# Nanobody variants against a PTS system fructose IIA component

The target is the PTS system fructose IIA component from Lentilactobacillus.

Target sequence: MISIIVASHGEFAEALIHTSEMIAGKQQNVAAVTLVPSDGIDALESKFKDVFKKLPRNDILILTDLWGGSPFNAASKFVAEDPAHNALIAGVNLPLLLEAYMIKDQSLSKVVDHLTNVAASSIKQFELPDQSDGEDDLL

Starting nanobody, numbered sequentially along the chain: EVQLVESGGGLVQPGRSLTLSCAASGFIGNAIKVGWYRQAPGKQRELVAAILLLGIDYADSVKGRFTISRDNAKNSIYLQMNSLRPEDTALYYCAARDLLPDSREYWGQGTQVTVSS

All structures and binding effects here are computed, and confirming them would take experiments.

## D57Y

The first design puts tyrosine in place of the binder's CDR2 residue Asp57, which hydrogen-bonds to target Gln106. The swap is predicted to be beneficial, and this design becomes the current lead.

Tyr57 keeps the hydrogen bond and packs against target Gln106 and His114, which also gain contacts with binder Leu47 and Leu52, respectively. The ring probably covers surface that the short aspartate cannot reach.

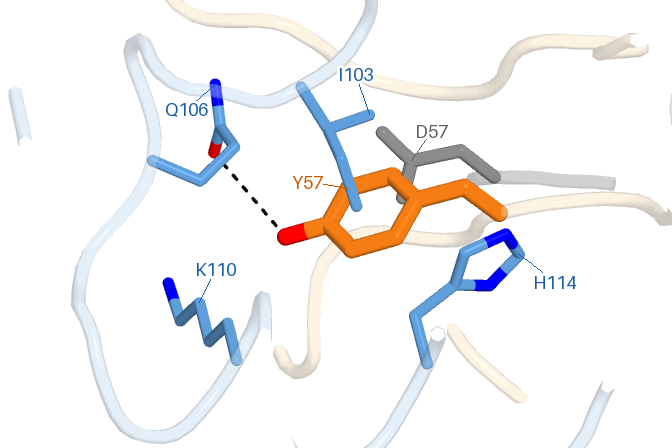
D57Y, with the old side chain in gray, the new one in orange and target Ile103, Gln106, Lys110 and His114 in blue. Each close-up shows one of several predicted models, with close polar atoms joined by dashes; a bond that most other predictions lack is treated as absent in the text.

## K33R/Y57F

CDR1 Lys33 rests on target Met102 and hydrogen-bonds to its backbone, while binder Tyr57 contacts target Gln106 and His114. Changing them to arginine and phenylalanine is predicted to be neutral, so the lead stays.

Both positions lose their hydrogen bonds. Arg33 still meets Met102, and Phe57 lies against target Ile103, Gln106, Lys110 and His114. The ring may matter more than the hydroxyl, although neither swap is tested alone.

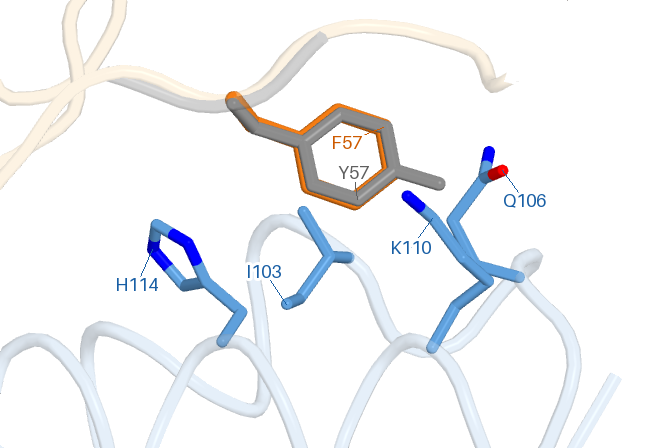
Y57F beside target Ile103, Gln106, Lys110 and His114.

## L53G

Glycine replaces CDR2 Leu53, whose side chain sits against target Pro95 and Leu98. The calculation disfavors this design, and it is dropped.

The backbone hydrogen bond to target Glu99 survives, but both side-chain contacts disappear, suggesting that this hydrophobic patch needs covering.

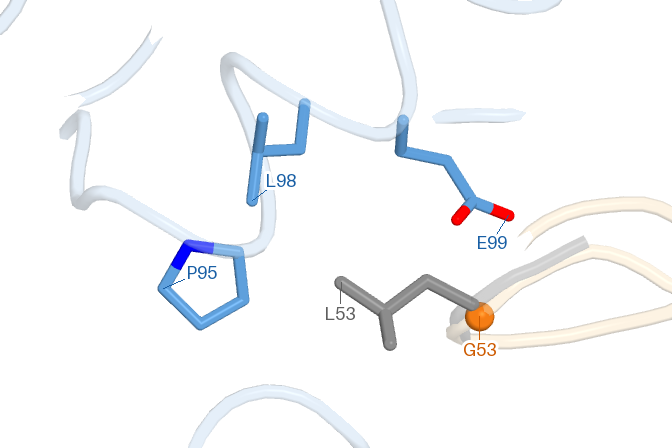
L53G with target Pro95, Leu98 and Glu99.

## S103V

CDR3 Ser103 touches target Ala24 and hydrogen-bonds to its backbone. Valine here is predicted to be neutral and is not adopted.

Val103 gives up the hydrogen bond and contacts target Ala24 and Gly25. The added packing may offset the polar loss.

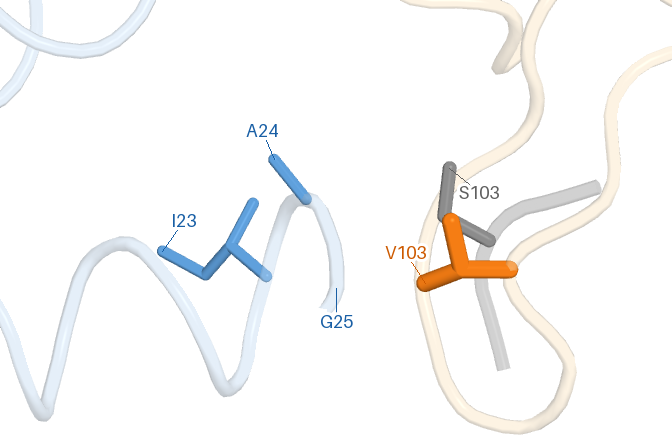
S103V near target Ile23, Ala24 and Gly25.

## L100G

This design removes the side chain of CDR3 Leu100, which only grazes target Ile23 in the current lead. The predicted effect is positive, and the swap is carried forward.

Gly100 forms backbone-to-backbone hydrogen bonds with target Ile23 and Gly25. Binder Pro101 gains a contact with target Met22, while binder Ser103 loses its hydrogen bond. Glycine's flexibility plausibly lets the loop settle against the target's main chain.

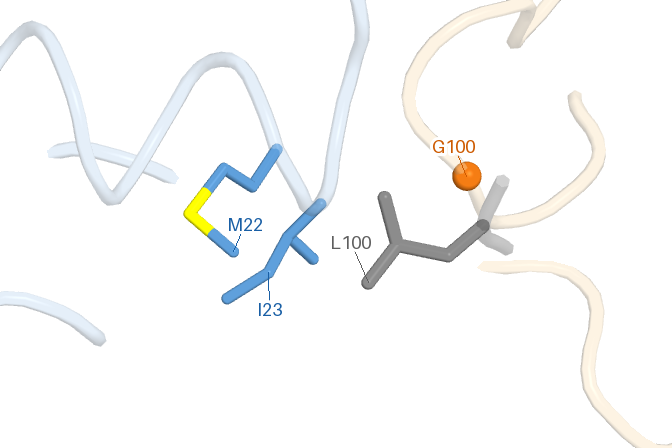
L100G next to target Met22 and Ile23.

## L52H/R97H

Two binder residues become histidine: Leu52, which contacts target Glu99, Met102 and His114, and Arg97, which touches Met102 and hydrogen-bonds to the backbone of target Ala24. The pair is predicted to be strongly deleterious and is discarded.

The nanobody cannot be placed reliably on the target, so there are no new contacts to explain the result or separate the swaps.

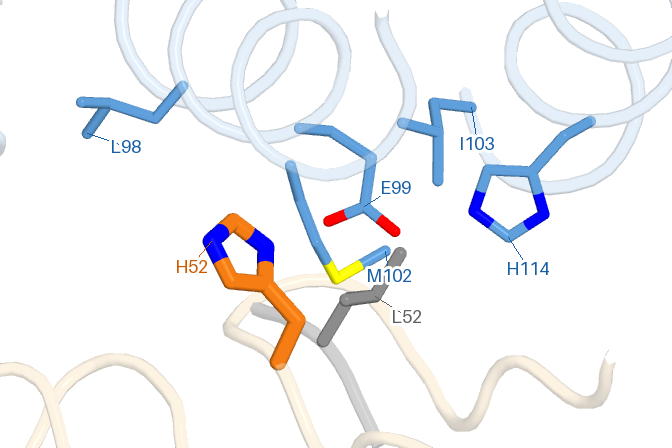
L52H with target Leu98, Glu99, Met102, Ile103 and His114.

## Y57R/R97L

Arginine replaces binder Tyr57, now against target Ile103, Gln106 and His114, and leucine replaces binder Arg97, which bridges target Ala24 and Met102. This design is strongly disfavored by the calculation, leaving the lead unchanged.

Arg57 forms a salt bridge with target Asp105 and a hydrogen bond to the Met102 backbone, but leaves Ile103 and His114. Leu97 retains only Met102, and binder Lys33 and Gly100 each lose a hydrogen bond. The new polar contacts apparently cannot repay these losses, though either swap could be responsible.

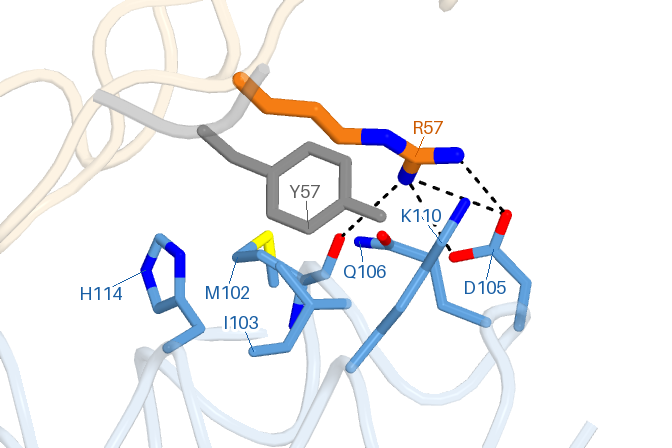
Y57R among target Met102, Ile103, Asp105, Gln106, Lys110 and His114.

## I32L/L99R

CDR1 Ile32, on target Ala24 and Met102, becomes leucine, and CDR3 Leu99, on target Ile23, becomes arginine. The predicted effect is strongly positive, making this the current lead.

Leu32 keeps both contacts and adds Ile23, which Arg99 only brushes. Binder Lys33 loses its hydrogen bond, and binder Pro101 loosens from target Met22. Leucine's shape may suit the hydrophobic patch better, but the gain cannot be assigned to one swap.

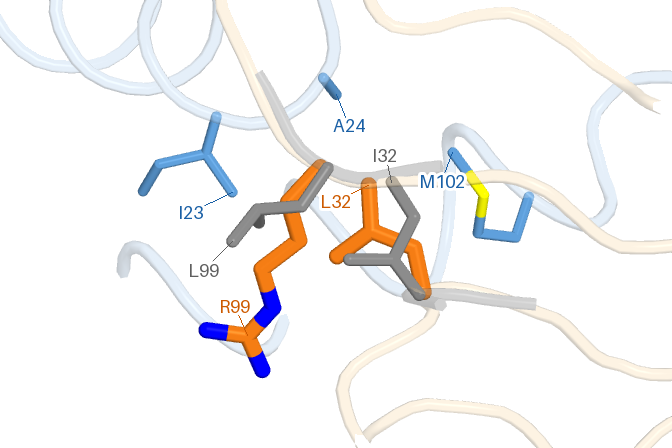
I32L/L99R with target Ile23, Ala24 and Met102.

## L54K/G55K

CDR2 Leu54 nestles among target Pro95, Leu96, Glu99, Val118, Ser121 and Ser122, and both it and neighboring Gly55 hydrogen-bond to Glu99 through their backbones. Lysines at both positions are predicted to be highly deleterious and are not kept.

The nanobody shifts to a different pose, where Lys55 forms a salt bridge with Glu99 and Lys54 has no stable contact. Long, charged side chains probably fit poorly in the original, partly hydrophobic site.

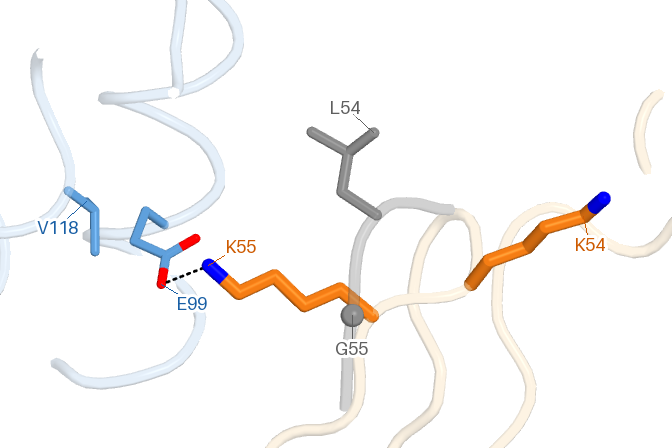
L54K/G55K near target Glu99 and Val118, with the old binder superimposed on the new pose.

## L54A/P101H

Alanine replaces the same extensively packed Leu54, and histidine replaces CDR3 Pro101, which skims target Glu21, Met22, Gly25 and Lys26. The predicted effect is negative, so the lead holds.

Ala54 keeps target Glu99, Val118 and Ser122 but loses its other partners, and binder Leu53 slips off target Pro95. His101 adds a backbone hydrogen bond with Met22. Reduced CDR2 packing is a plausible cause, though the histidine may contribute.

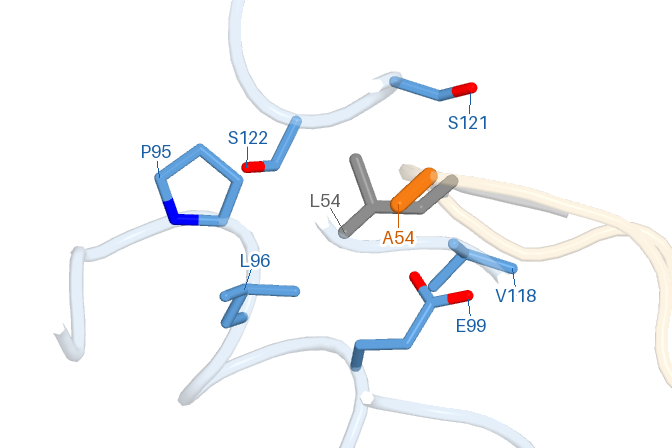
L54A among target Pro95, Leu96, Glu99, Val118, Ser121 and Ser122.

## L32A/G100S

Binder Leu32, covering target Ile23, Ala24 and Met102, becomes alanine, while binder Gly100, bonded to the target backbone at Ile23 and Gly25, becomes serine. The calculation strongly disfavors the pair, and it is set aside.

Ser100 preserves both backbone bonds, but Ala32 reaches only Met102, and binder Leu53 loses target Pro95. Binder Lys33 and Ser103 regain hydrogen bonds without rescuing the design. This points toward lost hydrophobic packing, although a cost from serine cannot be excluded.

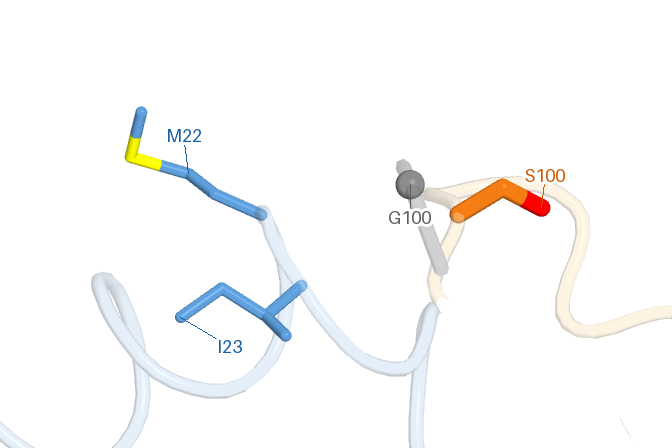
G100S beside target Met22 and Ile23.

## L53I

Binder Leu53, on target Pro95 and Leu98, changes to its isomer isoleucine. The swap is predicted to be neutral, and leucine stays.

Ile53 loses Pro95 but keeps Leu98 and the backbone bond to target Glu99, while binder Pro101 settles onto target Met22. Given the glycine result, covering Leu98 may be enough.

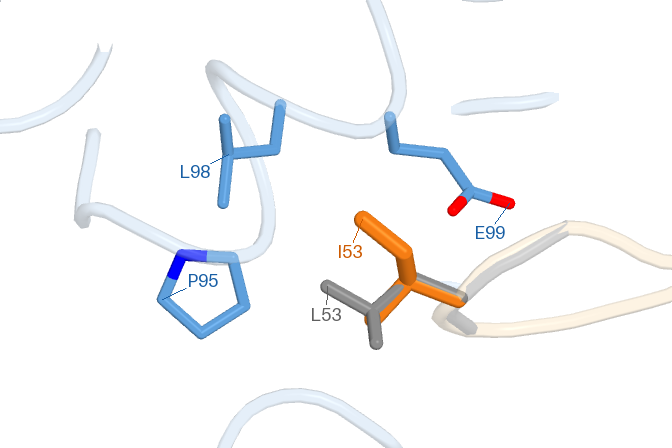
L53I with target Pro95, Leu98 and Glu99.

## L52G

Glycine replaces CDR2 Leu52, which now rests on target Glu99 and His114. This design is predicted to be deleterious and goes no further.

Gly52 hardly reaches Glu99, and binder Gly55 loses its backbone bond to that residue. The leucine probably supports the loop's shape as well as supplying contacts.

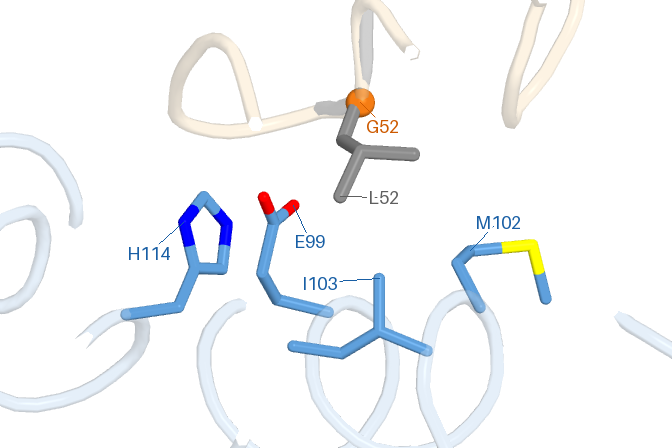
L52G near target Glu99, Met102, Ile103 and His114.

## I56H

CDR2 Ile56 makes only glancing contact with target His114. With histidine in its place, the predicted effect is neutral and the lead is unchanged.

His56 is just as peripheral, which likely explains the tolerance.

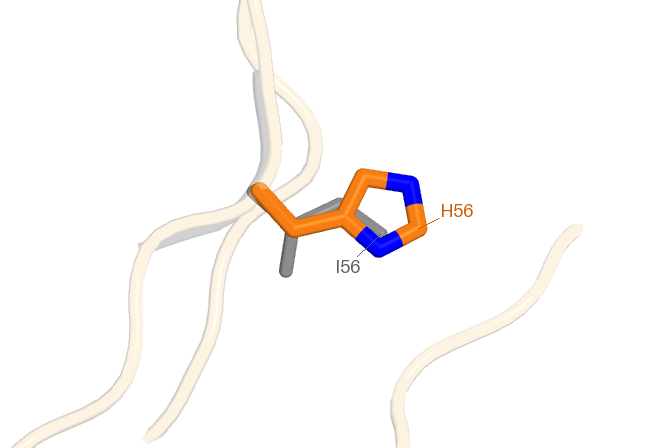
I56H, with no target residue close enough to be drawn.

## I56P

Proline replaces the same binder Ile56, at the fringe of target His114. The calculation neither favors nor disfavors the swap, and isoleucine is retained.

Pro56 stays marginal, and binder Gly55 loses its bond to target Glu99. That one bond may be dispensable, though the contacts do not show why.

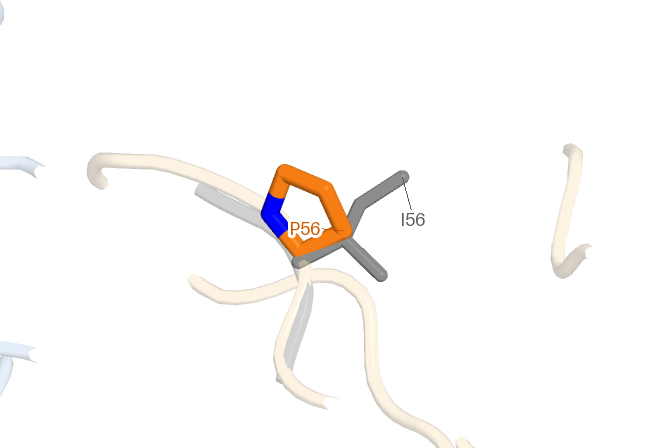
I56P, shown without target residues because none is near enough.

## What the predictions favor

The best design overall carries I32L/D57Y/L99R/L100G. It is strongly favored over the start by the calculation, and its interface is predicted with confidence.

Final sequence: EVQLVESGGGLVQPGRSLTLSCAASGFIGNALKVGWYRQAPGKQRELVAAILLLGIYYADSVKGRFTISRDNAKNSIYLQMNSLRPEDTALYYCAARDRGPDSREYWGQGTQVTVSS

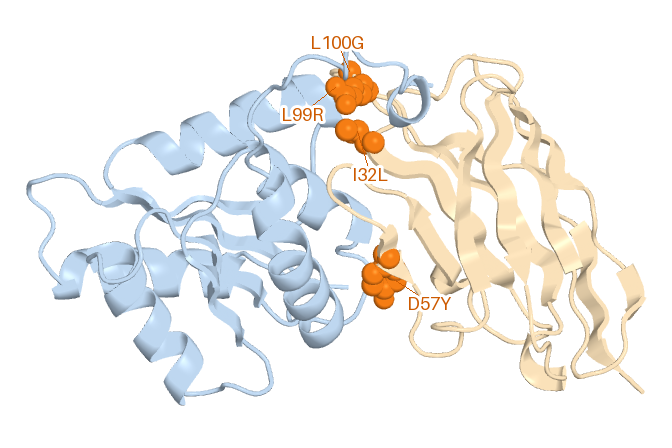
The final complex, with the target in pale blue, the binder in pale orange and side chains that differ from the start as orange spheres.

The predictions favor a hydrophobic CDR2 whose backbone hydrogen-bonds to target Glu99. That means leucine at binder positions 52 and 54, leucine or isoleucine at 53, and an aromatic ring at 57 against target Gln106 and His114.

Around target Ile23, Ala24 and Met102, they favor binder Leu32 (introduced together with Arg99) and Gly100 for backbone pairing. Binder Arg97 appears worth keeping, although it is only replaced alongside other swaps. Binder positions 56 and 103 tolerate the substitutions tried.

The changes to avoid are stripping the side chains from binder positions 52 or 53 and, judging from paired swaps, shrinking 32 or 54 or putting positive charge at 54, 55 or 57. In these designs, a new salt bridge or hydrogen bond is not predicted to make up for extensive loss of packing.